Side-chain changes in a minibinder against a Myxococcia PPC domain-containing protein

The binder covered a helix and neighbouring loops and strands of a PPC domain-containing protein from Myxococcia, a surface that mixed nonpolar patches with lysines and arginines. All structures and outcomes here were computed, and none was tested experimentally.

Target sequence: MTVPKGTSSVEASASRHIVGRVFHGSGLQEAFRNLVDEHGLRTAWVSAIGAFEWIELTEYNQSDRRYEGAHRFERCELLSMQGNLSERDGEPFWHLHATVSLREGERDVTYGGHVVDGSVFALEFRIDCFDELELRRDHDDATGLQLWANLEAQAAGPQVLPAPGAAPEGVPTEATWAMAAELSARAEPAASLEYKPEKGDWIEHVKFGLCKIEGLTGDGVCIIKLPDARRKKIKIDALQVLAPRSDGERRVFPVRPKPKG

Starting binder: SDDDDFDNLSPAEQRRAIAFLYAVAIALDDDDEEEVRGMSEAERVERFKRRLQRALGISDARLMRLLRAASGGLVPGEEYLEPLALYYFPI

In silico complex, binder last:
Amino acid sequence: MTVPKGTSSVEASASRHIVGRVFHGSGLQEAFRNLVDEHGLRTAWVSAIGAFEWIELTEYNQSDRRYEGAHRFERCELLSMQGNLSERDGEPFWHLHATVSLREGERDVTYGGHVVDGSVFALEFRIDCFDELELRRDHDDATGLQLWANLEAQAAGPQVLPAPGAAPEGVPTEATWAMAAELSARAEPAASLEYKPEKGDWIEHVKFGLCKIEGLTGDGVCIIKLPDARRKKIKIDALQVLAPRSDGERRVFPVRPKPKG
Amino acid sequence: SDDDDFDNLSPAEQRRAIAFLYAVAIALDDDDEEEVRGMSEAERVERFKRRLQRALGISDARLMRLLRAASGGLVPGEEYLEPLALYYFPI
């Protein structure tokens, strides 16, 4: 067992930014769900300021491992709302925290917490989108919360492959840039273990995608079938073949360039 | 010019240049079997170099420094070209 790092993270770039507002009288959660549908959002961060006709805030009781009953605050300024969008139980989920202020007697008072819902008076937002990430929340035994569970898989596993496409030769798309940035960040020395895929196994190739090995010619060359059904010969002995993963009933070997040195 | 000197780039600019190399390599079209028929492995590697260099718009010297950086400094750029060619443009 290794000493825990204390963090789990993945490097990413924002793919796009969405700036907008929520109209007076709108339900907060309903408006944010509509933004998910309108813009095809999966993973994002949001910042917002404004004012609420009302907002319900709660906080997590760490001893009891549950949320307290929500408190409703009316006609308040939204000083700051921050949150993120990820998947929970197969659905998009906005995890939002807010700080609001309101006049109580002759004093201005600030309250904060986890946002349950609200009705907007005015709200202006910026959404930073991470279209290449697919973050999922799962139960965390240590806290009782549903927290991001698949960050390491994002960093170690899937190569975001460009769609087979009509892009002009040598002109990168945004998806290609994201993939290339990830490749440049994780260039590793050659692995000490050699793996030898067999007929029926799969390789994961950054350019060609997930390819099935249909035959071996016996001289370090294999025949692969690309996702678009084309077949190619590849000199597998000239590639670095990494440890396989199981993908259903498929054994999938990532492959990389093999520097000699 | 200073703009062509890879070693004068900041670490962030160097990482971006390496990312550009990979982005271009991914974006290049596959070789047509008929175009490469009869070519030796060395000829195919040279063809890959010319296509890559044309798409990147850089000199030989700049390409070699970029390739060395992309290998993590493990090998000279000339020795990383073949591994990339065999990976991105198989037989």

Candidate 1. Y87W changed a helix 4 tyrosine that lay against target His205, Val206, Leu239 and Val255 to Pro257, and hydrogen-bonded to the backbone of Val206 and Val255. For this variant, predicted binding was worse than for the starting design. No reliable pose emerged. Tryptophan is bulkier and lacks the hydroxyl, so it probably fitted this site poorly.

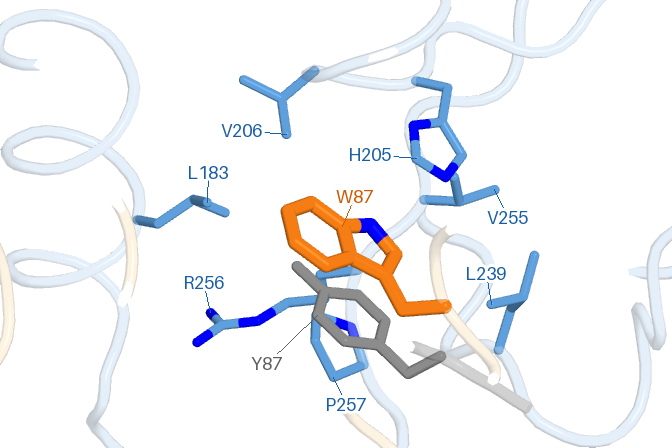
Y87W near target His205, Val206 and Val255, with the old side chain gray, the new one orange and target residues blue. In every panel, a dashed line is a polar contact in that particular model; the text goes by what most predictions agree on, which may be fewer bonds.

Candidate 2. L28Q, D29I and L86F came together. Binder loop residue Leu28 touched target Glu169 and made a backbone hydrogen bond to Lys207, Asp29 sat near the like-charged Glu169, and Leu86 in helix 4 grazed Ala238. According to the prediction, the variant bound far worse than the start. Its placement was uncertain, and no single change could be blamed.

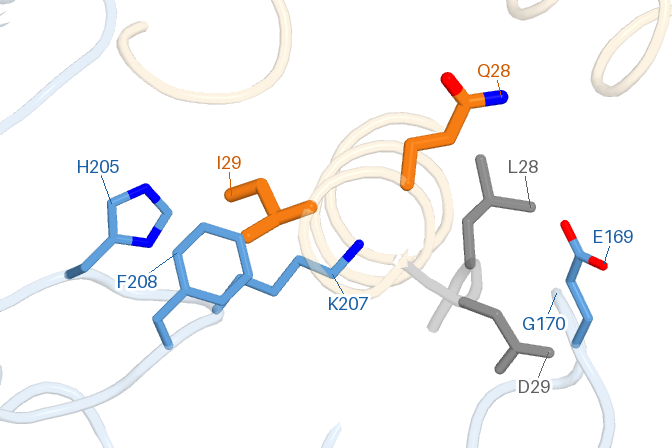
L28Q and D29I near target Glu169 and Lys207.

Candidate 3. L28Q was paired with Y80M and P83F in helix 4, where Tyr80 rested on target Pro259 and Pro83 on Lys258 and Pro259. The binder bearing these changes was predicted to stick far less well than the start. Again there was no trustworthy pose. The shared L28Q was a suspect, but it was never tried alone.

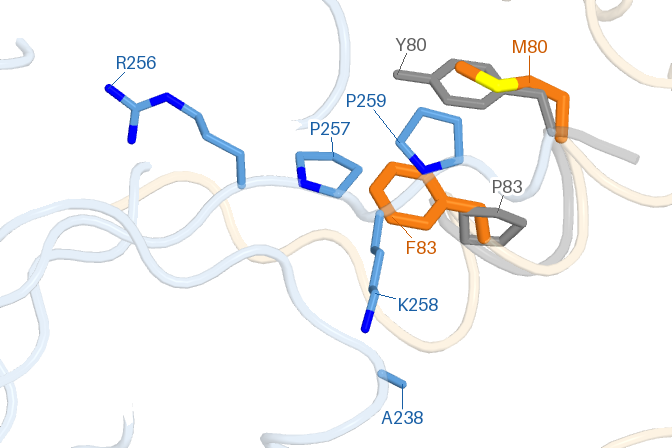
Y80M and P83F near target Lys258 and Pro259.

Candidate 4. R16M replaced a helix 1 arginine with no lasting target contact. The change was a predicted loss for binding. Met16 reached target Pro158, and the binder shifted, adding a salt bridge from its Glu33 to target Lys232. These gains did not explain the result, and the starting design stayed the best.

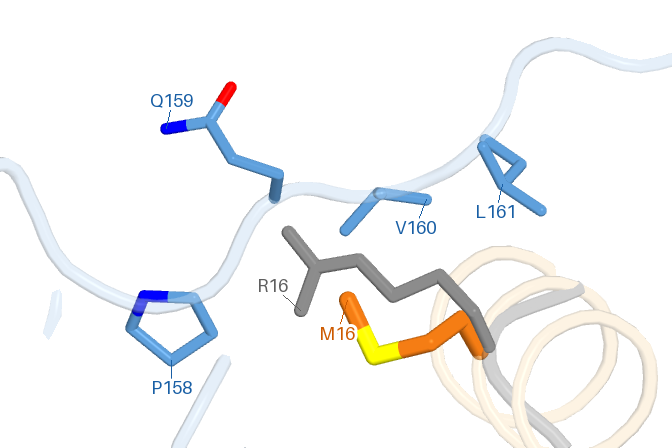
R16M near target Pro158 to Leu161.

Candidate 5. Y22F removed the hydroxyl from a helix 1 ring lying on target Ala180, Leu183 and Ser184. For this variant, the modelled interface bound about as well as before, and the change was not kept. Phe22 held the same contacts, suggesting that the hydroxyl added little.

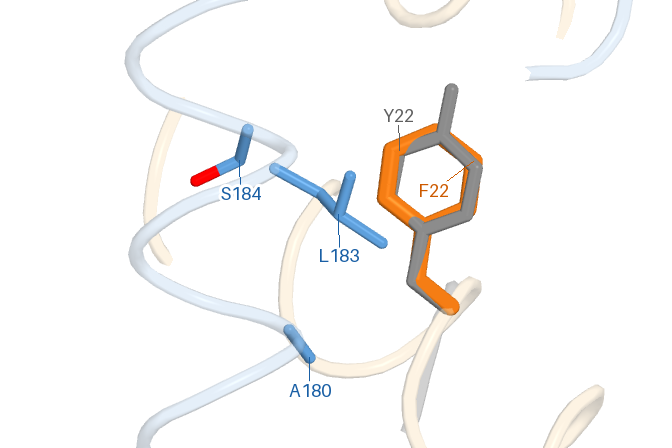
Y22F near target Ala180, Leu183 and Ser184.

Candidate 6. L84I altered a helix 4 leucine that touched target Pro257. The variant was predicted to bind worse than the start. Ile84 still met Pro257, but binder Tyr87 lost its packing against target Val206. Branching close to the backbone may have disturbed the helix and the seating of Tyr87.

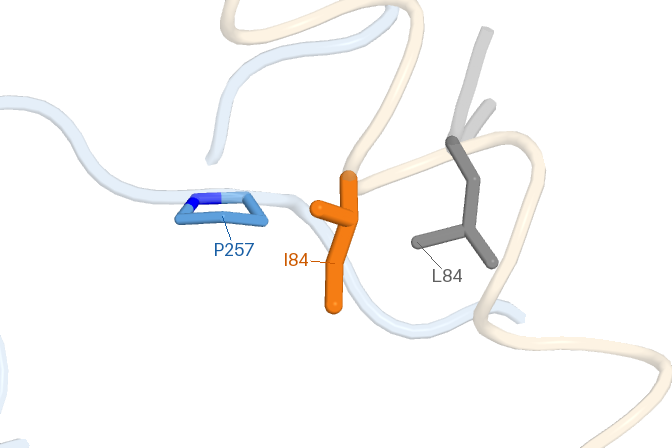
L84I beside target Pro257.

Candidate 7. L86D put an acid in place of the helix 4 leucine that grazed target Ala238. The binder bearing it was predicted to stick better, and it became the best design so far. Asp86 formed a salt bridge with target Lys235. As the pose moved, binder Glu82 also paired with Lys235, and binder Tyr88 gained contact with Pro257 and a backbone hydrogen bond to Lys207. A negative charge probably suited this lysine's surroundings better than a little-used leucine.

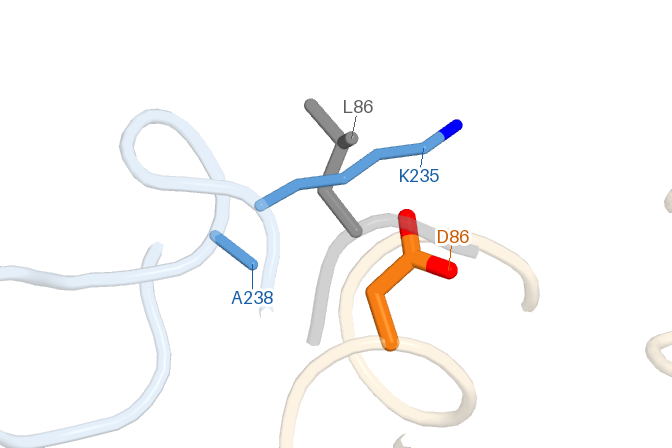
L86D near target Lys235 and Ala238.

Candidate 8. E13A, made with L86D in place, shortened a helix 1 glutamate that had no persistent target contact. This was a large predicted loss for binding. Ala13 made no stable contact either, but the binder moved and its Tyr22 left target Ala180 and Leu183. Glu13 may have helped position the helix indirectly, although the contacts did not show how.

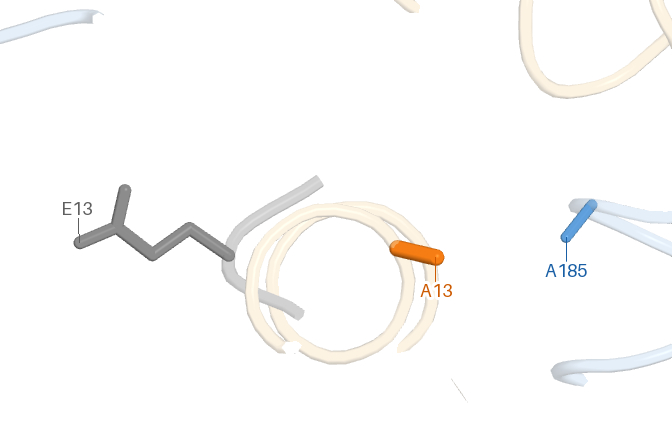
E13A with target Ala185.

Candidate 9. P83A replaced the helix 4 proline, which now touched target Lys260. For this variant, computed binding was worse than for the best design so far. Ala83 only brushed target Pro257 and Lys258, and the shifted binder lost the Glu82 salt bridge and Tyr88's contact with Pro257. Proline may have helped set the helix's position in this particular design.

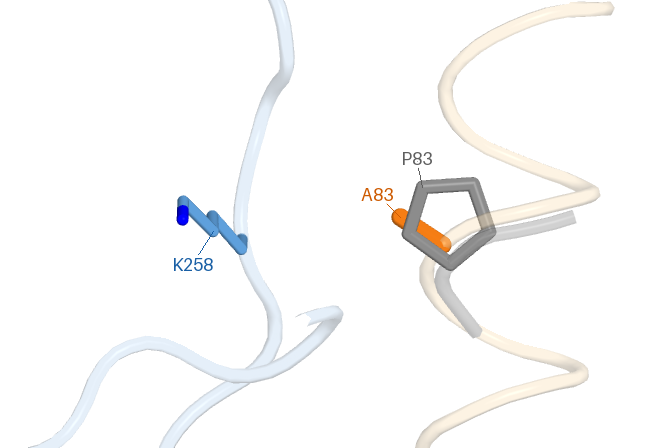
P83A near target Lys258.

Candidate 10. Y88F changed the helix 4 tyrosine that lay on target Lys207 and Pro257. According to the prediction, it bound better, so it joined L86D in the best design so far. Phe88 kept those contacts and the backbone hydrogen bond to Lys207, and added target Val206. A ring without a hydroxyl probably settled more easily among these nonpolar groups.

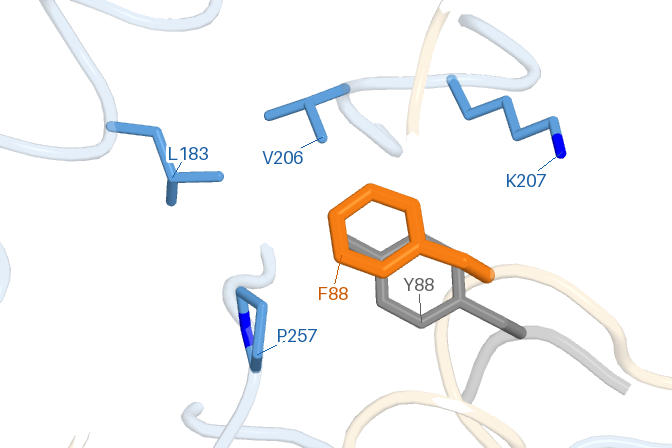
Y88F near target Val206, Lys207 and Pro257.

Candidate 11. P90Q replaced a proline in the binder's tail that nestled against target Phe208, Lys232 and Ile234. This binder was expected to stick far less well than the best design so far. It could not be placed with confidence. Flexible, polar glutamine probably gave up both the nonpolar fit and proline's backbone rigidity.

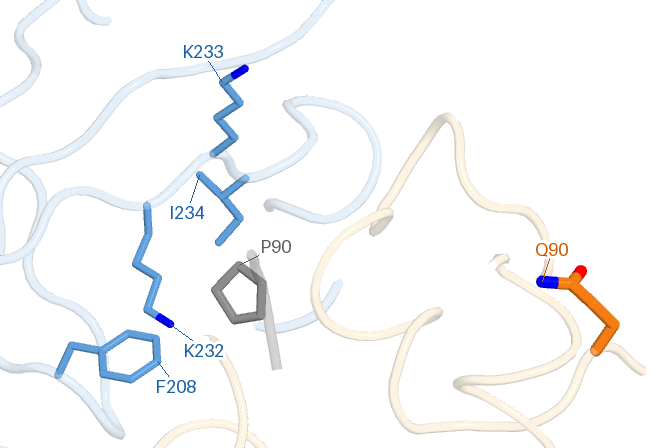
P90Q near target Phe208, Lys232 and Ile234.

Candidate 12. F20R, P83A and I91V came together. Phe20 in helix 1 lay on target Pro172 and Trp177, Pro83 now only skimmed Ala238 and Lys258, and the terminal Ile91 lightly touched Arg231 to Lys233. The set was a predicted gain for binding, and all three were carried forward.

Arg20 stayed against target Trp177, possibly through a cation–π interaction, Ala83 grazed Lys258, and Val91 made a backbone-to-backbone hydrogen bond with Lys233. In the shifted pose, binder Val24 took up contact with target Pro172, while binder Ile26 and Asp29 gained backbone hydrogen bonds to Lys207 and Glu169, respectively. No change could be credited individually. P83A had been unfavorable alone in an earlier design, so its cost was either outweighed or dependent on context.

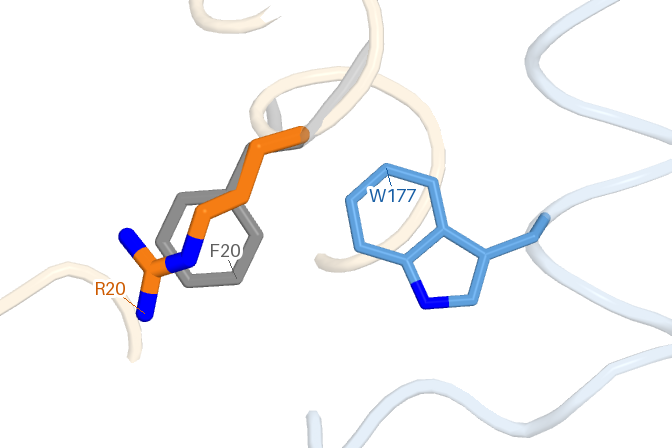
F20R beside target Trp177.

Candidate 13. R50M replaced a helix 2 arginine that just reached target Val160. For this variant, predicted binding was about level with the best design so far, and the change was dropped. Met50 found no lasting partner. Binder Asp86 lost its salt bridge to target Lys235 without evident cost, so that pair was perhaps not essential by this stage.

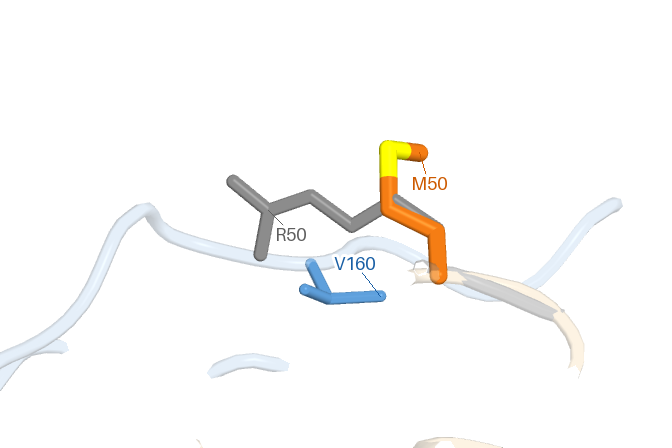
R50M near target Val160.

Candidate 14. R50N put a shorter polar side chain at the same position beside target Val160. The variant was predicted to bind no differently and was not kept. The pose shifted, and Asn50 had no regular target contact. Both replacements suggested that this position contributed little.

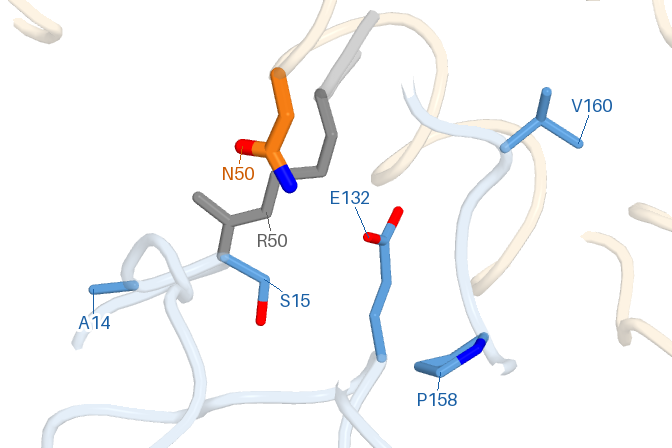
R50N with target Pro158 and Val160.

The best design overall was candidate 12, carrying F20R, P83A, L86D, Y88F and I91V. It had a confidently modelled interface and was predicted to bind far better than the start.

Final binder: SDDDDFDNLSPAEQRRAIARLYAVAIALDDDDEEEVRGMSEAERVERFKRRLQRALGISDARLMRLLRAASGGLVPGEEYLEALADYFFPV

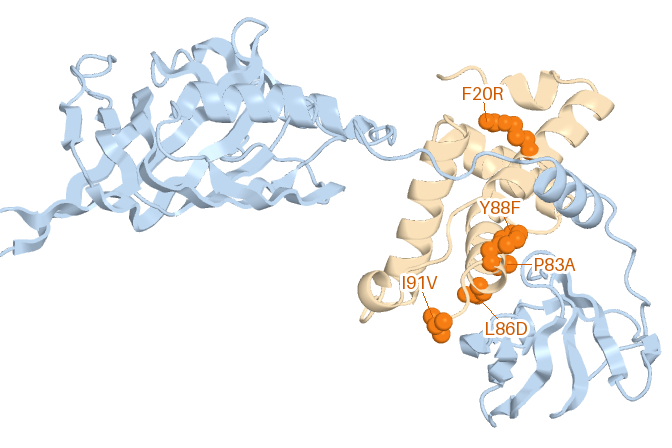
The final complex, with the target pale blue, the binder pale orange and side chains that differ from the start as orange spheres.

Against this target, the predictions favored a helix 4 with tyrosine at binder position 87, reaching the backbone of target Val206 and Val255. Around it they favored leucine at 84, phenylalanine at 88 against target Lys207, and aspartate at 86 facing target Lys235. In the tail, they favored proline at 90 against target Phe208 and Ile234.

Binder helix 1 covered the target's helix with either tyrosine or phenylalanine at 22, and arginine at 20 was accommodated beside target Trp177. Binder Asp30, Glu41 and Arg51 supplied further salt bridges but were never varied, while position 50 was tolerant.

The predictions argued against tryptophan at binder position 87, isoleucine at 84, glutamine at 90, P83A alone and both combinations containing L28Q. They also favored keeping binder Glu13 and Arg16, even though neither steadily touched the target.